# Side-chain changes in a minibinder against a Bacillaceae HPr family phosphocarrier protein

Target sequence: MTIKEEQILCQKLTHEAIIKLVEKANEFDSNVLVETHHKRLNAKSILSMAMFGGTNGNITIYASGKDSDDAVTALKTIFNNVNFSNVST

Starting binder, 66 residues: SMVAARMERFIRYVQATARVAAAEIEAETGGGLSDDEVMRRTEARTERRGYSPTREMERFLRENHQ

Co-folded model of the target and the binder:
């Protein structure tokens, strides 16, 4: 129920990933942030995520709250599914 | 699929709206604001202009999340 942090190497946030991440993040009570390029984006805000989506590099997921472990796990799964499809290898 | 196509169209709409607002803010301030402050003002400006991308996404998901 505390803070959970997970760093993920991301090839690129696609528009599909952005929408799925925002949708999933809104299912949790925890605050959820995605940090990229020195910006911490509210993962529950489609405007924030859409504006800075499409970047690549390291992405850090932060979640703070009672369901923070579940939140980070769910977002990580979305990242892996979408990024893996793009890479194919 | 119609849902995937609508998601793509929606996100492009949000991006275009955000880019316009951010460009206006940077022009008005001469680029002297931090990125966080530009983002905050961008969100506020889009909300004041009549349509909230966040509310539109909530409506979209409600109509298509069946």

The site on this HPr family protein is mostly helical. One stretch of the target presents His15, Glu16, Ile19, Val22 and Glu23, and another presents Ile46, Leu47, Ser48, Ala50, Met51 and Phe52, with Lys39 on a nearby strand. The binder meets this surface with three helices.

All structures and binding outcomes here come from computational prediction, and none is measured. Each variant is made from the incumbent, the best design so far, and is compared with it.

## The surface around target Leu47 and Ile19

The first mutation, p.Thr46Met, replaces a threonine in binder helix 2 that only grazes target Leu47. Should it be made, recognition of the target is predicted to improve. The methionine packs against Leu47, and binder Phe10 gains contact with target Ile46. A longer, nonpolar side chain probably covers hydrophobic surface that threonine can hardly reach. This variant becomes the incumbent.

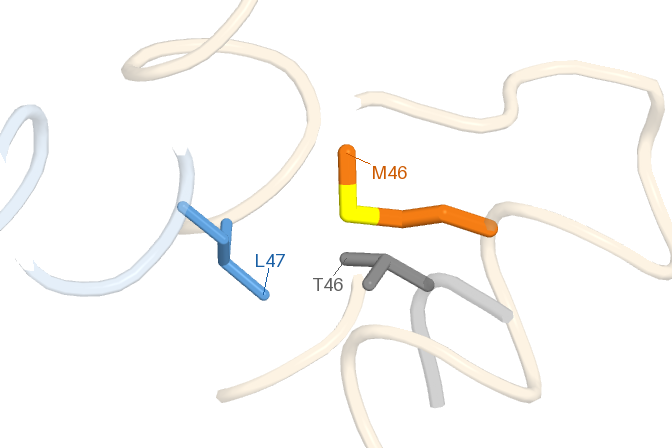
The p.Thr46Met mutation beside target Leu47, with the old side chain in gray, the new one in orange and the target in blue. Only one of the repeated predictions is pictured each time, with dashes for its possible hydrogen bonds; a bond that most other predictions lack is treated as absent in the text.

In helix 1, p.Ile11Val shortens a side chain that lies against target His15, Ile19, Ile46 and Ala50. If the binder undergoes this mutation, its complex is expected to form about as readily. Valine keeps these contacts except Ile46, and binder Met57 loses touch with target Glu23. The remaining nonpolar packing appears sufficient. The incumbent keeps Ile11.

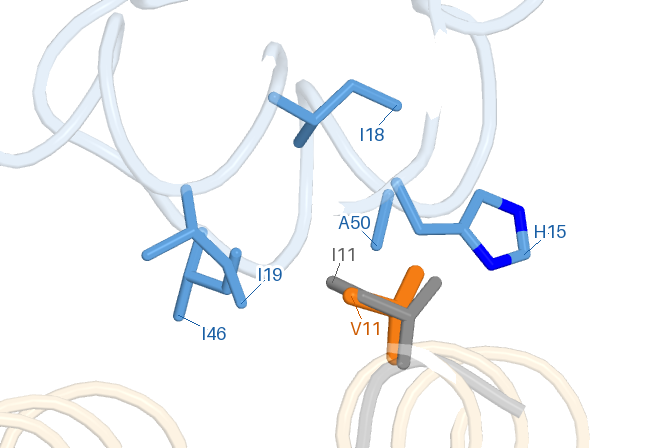
The p.Ile11Val mutation among target His15, Ile18, Ile19, Ile46 and Ala50.

The p.Leu61Ile mutation alters a helix 3 residue that rests on target Glu23. The variant is essentially no different from the incumbent in predicted binding. Isoleucine meets the same glutamate, suggesting that this contact is insensitive to where the side chain branches. Binder Leu61 stays.

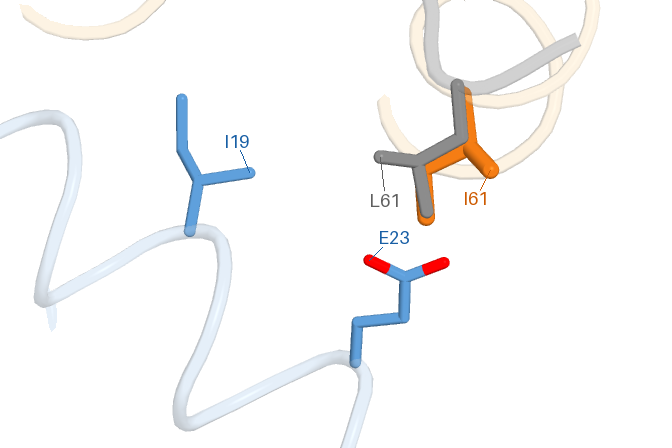
The p.Leu61Ile mutation with target Ile19 and Glu23.

The next variant combines p.Ile11Asn, facing target His15, Ile19, Ile46 and Ala50, with p.Glu43Lys in helix 2, facing target Leu47. Its status is a predicted affinity greatly diminished versus the incumbent. No reliable bound arrangement emerges. A polar amide in a hydrophobic contact and a charge reversal could each be costly, but their effects cannot be separated. Neither is kept.

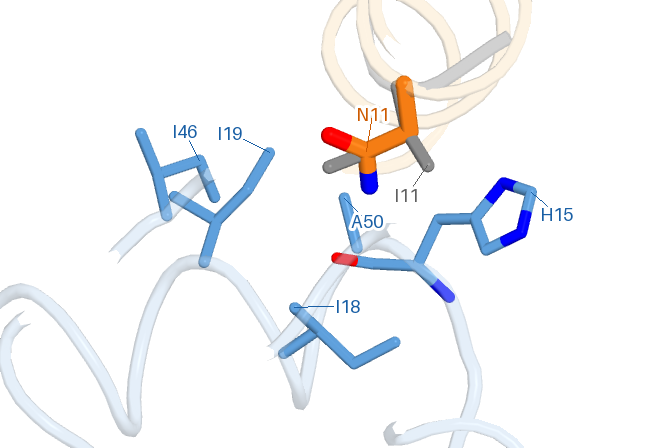
The p.Ile11Asn mutation overlaid on the earlier design's pose, near target His15, Ile19, Ile46 and Ala50.

In helix 3, p.Met57Leu replaces a methionine spanning target Ile19, Val22, Glu23 and Ile46. The variant's modelled binding parallels that of the incumbent. Leucine reaches only Val22 and Ile46, which may be the part of this patch that matters most. The incumbent retains Met57.

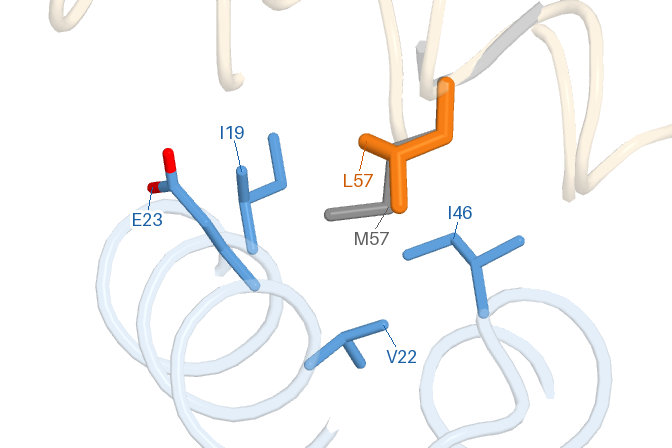
The p.Met57Leu mutation with target Ile19, Val22, Glu23 and Ile46.

## The stretch from target Ala50 to Phe52

The p.Ala22Met mutation lengthens a helix 1 residue that has no consistent contact with the target. Should it be made, recognition is expected to improve. The methionine reaches target Phe52, and binder Gln15 now also lies against target Met51. A flexible, sulfur-containing side chain suits an aromatic ring, and the gain plausibly comes from extending the hydrophobic interface. Binder Met22 joins Met46 in the incumbent.

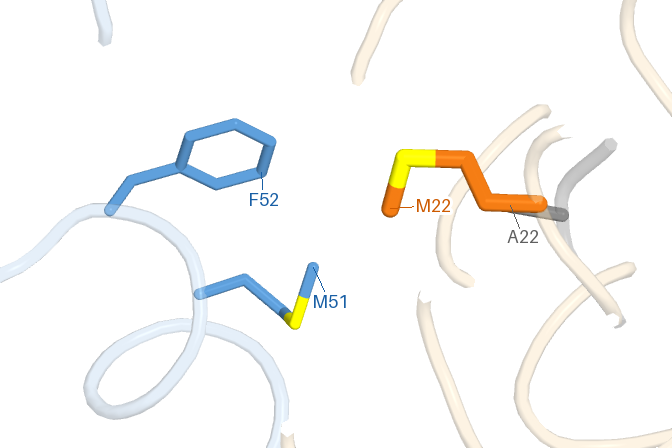
The p.Ala22Met mutation beside target Met51 and Phe52.

Also in helix 1, p.Gln15Glu changes a glutamine that hydrogen-bonds to the backbone of target Ala50 and packs against Ala50 and Met51. With this mutation, the complex is predicted to form less readily. Glutamate retains only the Met51 contact, while binder Arg19 also settles against Met51. Unlike an amide, a carboxylate cannot donate a hydrogen bond to a backbone carbonyl, which probably contributes to the decline. Binder Gln15 stays.

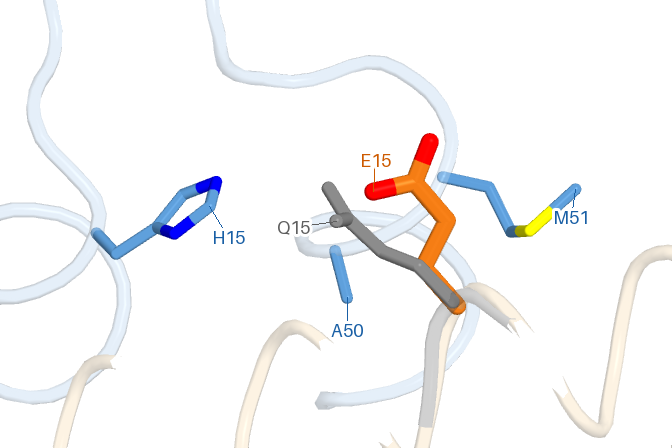
The p.Gln15Glu mutation with target His15, Ala50 and Met51.

Another variant replaces the same glutamine through p.Gln15Ser and adds p.Met39Phe in helix 2, where methionine touches target Leu47, Met51 and Phe52. It is predicted to be a far weaker binder than the incumbent. Serine preserves the backbone hydrogen bond to target Ala50 but loses the packing, and phenylalanine contacts only target Phe52. The hydrogen bond alone seems unable to sustain this region, although either mutation could dominate the loss. Both are dropped.

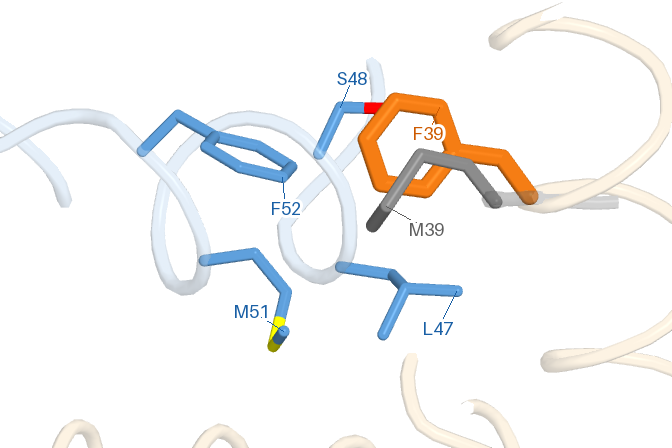
The p.Met39Phe mutation with target Leu47, Ser48, Met51 and Phe52.

The pair p.Arg19Lys and p.Met22Ala changes two helix 1 residues, the first brushing target Met51 and the second resting on target Phe52. Predicted affinity is diminished versus the incumbent. Lysine makes no lasting contact, and alanine only skims Met51. Binder Ile11, Val14 and Gln15 lose contact with target Ala50, Leu47 and Met51, respectively, although binder Phe10 and Phe60 gain target Ile19. Undoing the earlier methionine gain is a likely cause, but the lysine's share is unknown. The incumbent stands.

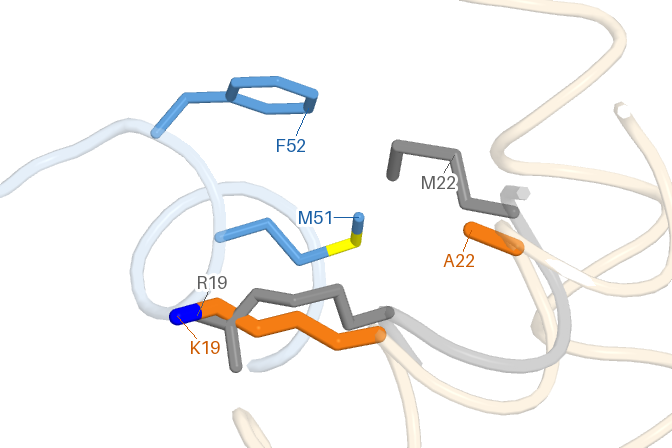
The p.Arg19Lys and p.Met22Ala mutations near target Met51 and Phe52.

## The side chains surrounding target Leu47 and Met51

In helix 2, p.Met39Ile and p.Glu43Val replace two residues that touch target Leu47, with the methionine also reaching target Met51 and Phe52. The variant's computed binding falls far short of the incumbent's. The binder cannot be placed with confidence, so its contacts are unknown. Both new side chains branch at the beta carbon, which may strain the helix or fit poorly against the target. Neither is carried forward.

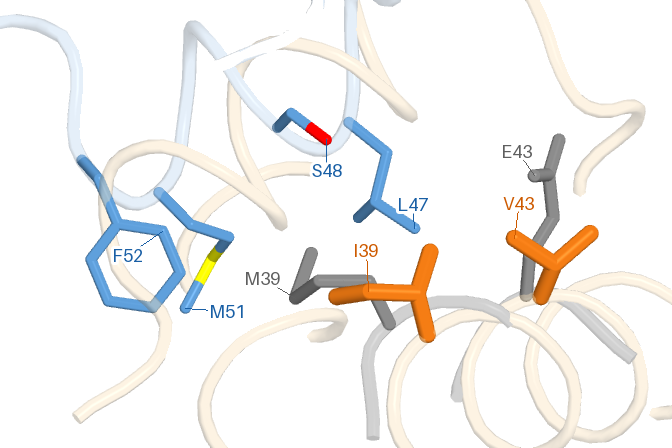
The p.Met39Ile and p.Glu43Val mutations overlaid on the earlier design's pose, with target Leu47, Ser48, Met51 and Phe52.

On its own, p.Glu43Ala trims the glutamate that lies along target Leu47. Should this mutation be made, recognition is predicted to deteriorate. Alanine scarcely reaches the leucine. Because alanine favors helices, the loss more likely reflects something the glutamate side chain supplies, such as packing through its methylene groups. Binder Glu43 stays.

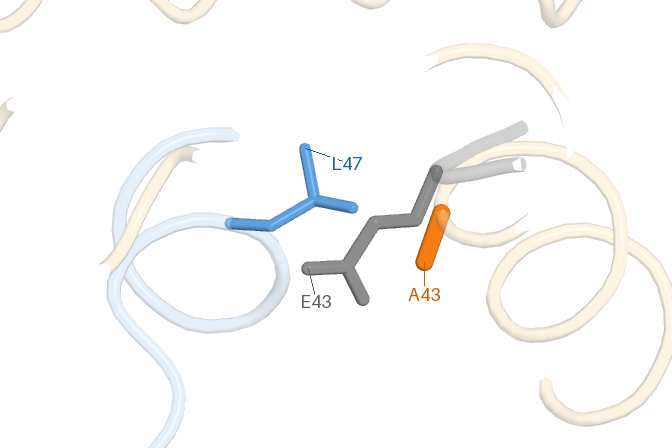
The p.Glu43Ala mutation beside target Leu47.

In helix 3, p.Pro53Glu replaces a proline that also sits against target Leu47. If the binder undergoes this change, the complex is expected to form far less readily. Glutamate hydrogen-bonds to target Ser45 and contacts Ser45 and Ile46 instead of Leu47, while binder Phe60 gains target Ile19. These additions apparently cannot replace the compact nonpolar ring or its restraint on the backbone. The proline is retained.

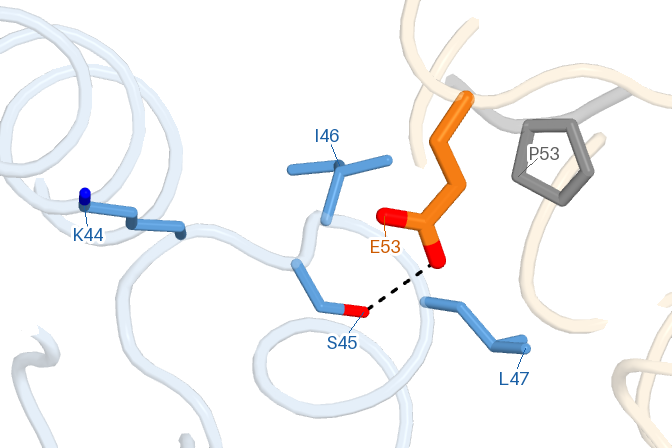
The p.Pro53Glu mutation with target Lys44, Ser45, Ile46 and Leu47.

The p.Glu43Ile mutation puts a hydrophobic residue in place of the helix 2 glutamate that contacts target Leu47. This variant is a much weaker predicted binder than the incumbent, yields no dependable model of the complex, and is set aside. Hydrophobicity alone is evidently insufficient. Together with the alanine variant and the less conclusive paired lysine and valine variants, this suggests that glutamate's shape, charge or both suit the position.

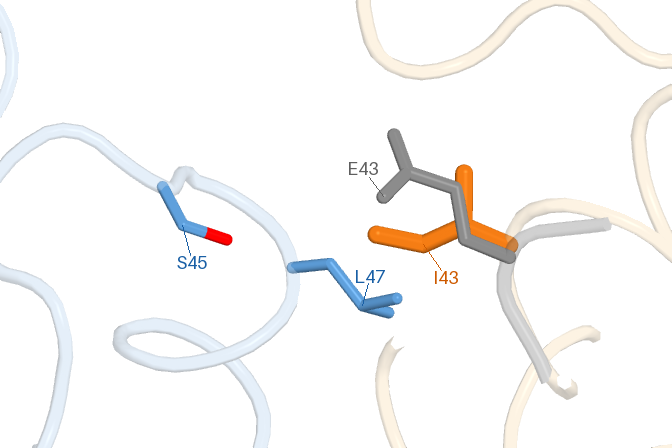
The p.Glu43Ile mutation overlaid on the earlier design's pose, with target Ser45 and Leu47.

In helix 1, p.Ala18Leu enlarges an alanine that contacts target Met51. Its status is a sharply diminished predicted affinity relative to the incumbent. The bound arrangement is too uncertain to show contacts. The alanine methyl group may already fill the available space, so that leucine would push the surfaces apart. Binder Ala18 stays.

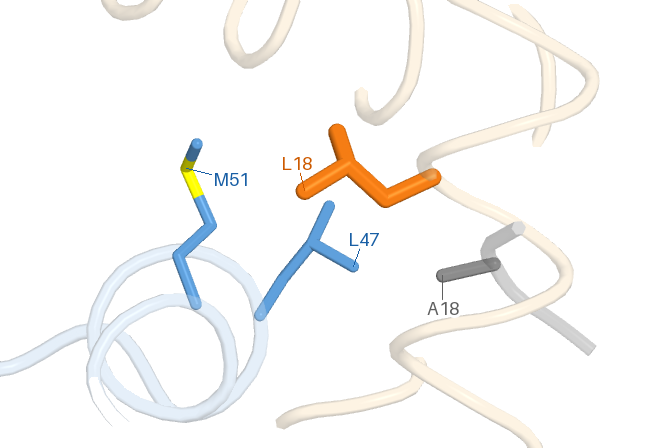
The p.Ala18Leu mutation beside target Leu47 and Met51.

The next variant joins p.Gln15Met, at the glutamine that bonds to the backbone of target Ala50 and lies against Ala50 and Met51, with p.Leu61Arg, against target Glu23. Its modelled binding underperforms the incumbent's by a wide margin. Methionine keeps the packing but lacks the hydrogen bond, and arginine touches Glu23 without forming a salt bridge. Binder Ile11 gains target Ile18, while binder Val14 loses target Leu47. The missing hydrogen bond is a plausible cost, though the arginine may contribute too. Neither mutation is kept.

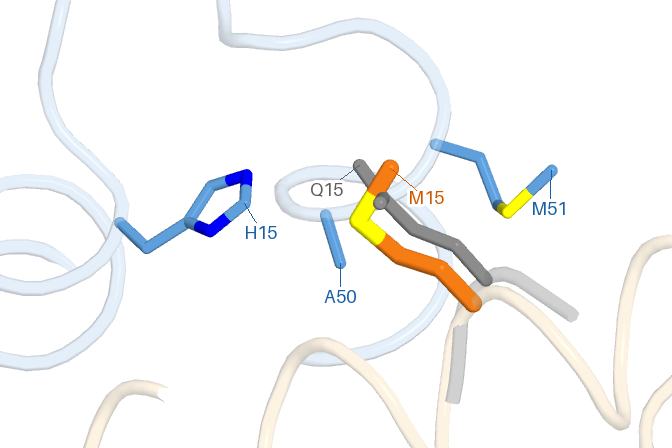
The p.Gln15Met mutation with target His15, Ala50 and Met51.

## The surfaces near target Glu16 and Ile46

The pair p.Phe10Leu and p.Gln66Lys alters a helix 1 ring that rests on target Ile46 and a terminal loop residue that grazes target Lys20. Should both be made, recognition is expected to deteriorate. Leucine loses Ile46 and only brushes target Ile19, and the new lysine has no stable contact. Reduced nonpolar coverage, repulsion from target Lys20 or both could be responsible. The incumbent is unchanged.

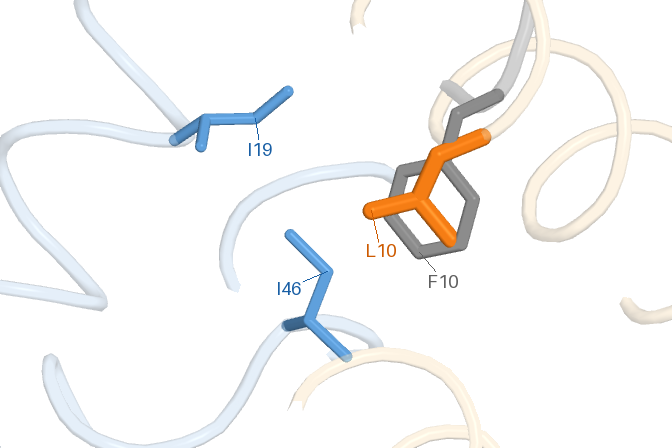
The p.Phe10Leu mutation with target Ile19 and Ile46.

In helix 1, p.Ala4Leu and p.Tyr13Arg replace an alanine that just reaches target Glu16 and a tyrosine with no persistent target contact. If the binder undergoes both, its complex is predicted to form more readily. Leucine packs against Glu16, arginine makes no lasting contact, and binder Phe60 gains target Ile19. Leucine may extend the interface along the glutamate's aliphatic portion, but an indirect or electrostatic effect of arginine cannot be excluded. Both mutations enter the incumbent.

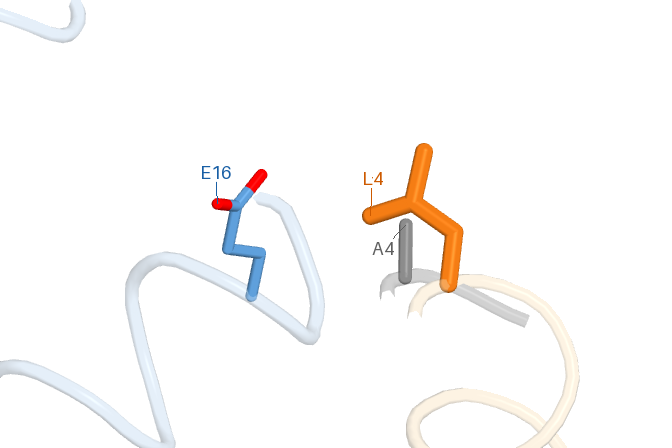
The p.Ala4Leu mutation beside target Glu16.

In helix 3, p.Thr54Asp changes a threonine in marginal contact with target Ile46. The variant is about the same as the incumbent in predicted binding. Aspartate likewise only skims Ile46, so its charge probably remains solvated. Binder Thr54 stays.

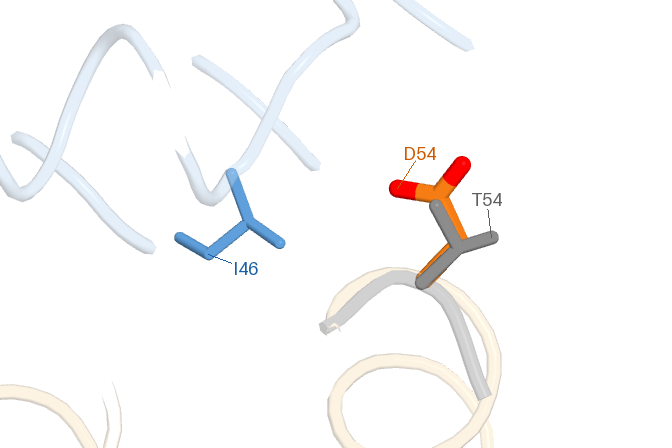
The p.Thr54Asp mutation beside target Ile46.

## The whole interface

The best design carries p.Ala4Leu, p.Tyr13Arg, p.Ala22Met and p.Thr46Met. It is predicted to bind far better than the starting design, and its interface is modelled with confidence.

Final binder sequence: SMVLARMERFIRRVQATARVAMAEIEAETGGGLSDDEVMRRTEARMERRGYSPTREMERFLRENHQ

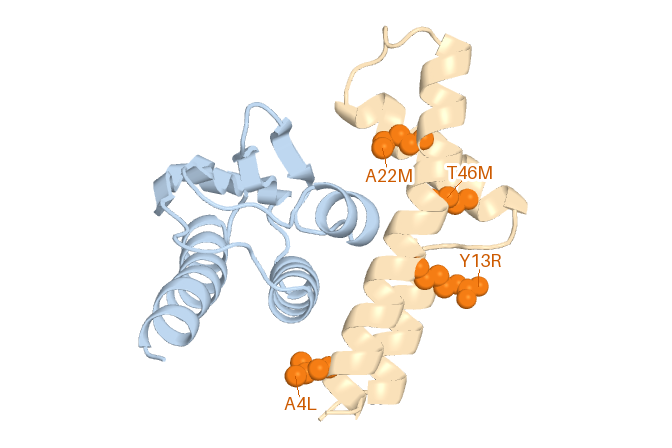
The final complex, with the target in pale blue, the binder in pale orange and the side chains that differ from the start as orange spheres.

The predictions favor broad, closely fitted nonpolar coverage of this target. Binder Val14, Met39, Glu43, Met46 and Pro53 surround target Leu47, while binder Met7, Phe10, Ile11, Met57 and Phe60 cover the patch formed by target Ile19 and Ile46. Long, flexible methionines help at binder positions 22 and 46, where the original residues hardly reach the target, and binder Leu4 and Arg13 help as a pair. Binder position 15 appears to need both hydrogen bonding and packing at target Ala50, as glutamine provides. Position 18 favors a small side chain, position 43 glutamate and position 53 proline. Polar links from binder Glu8 to target His15 and from binder Asp35 to target Lys39 are present in the final model, but their value is untested.

Conservative hydrophobic exchanges at binder positions 11, 57 and 61 are tolerated, as is aspartate at 54. The predictions argue against bulk at 18, glutamate at 15 or 53, and alanine or isoleucine at 43. On the weaker evidence of paired mutations, they also discourage a polar residue at 11, a smaller one at 10, and a beta-branched or aromatic one at 39.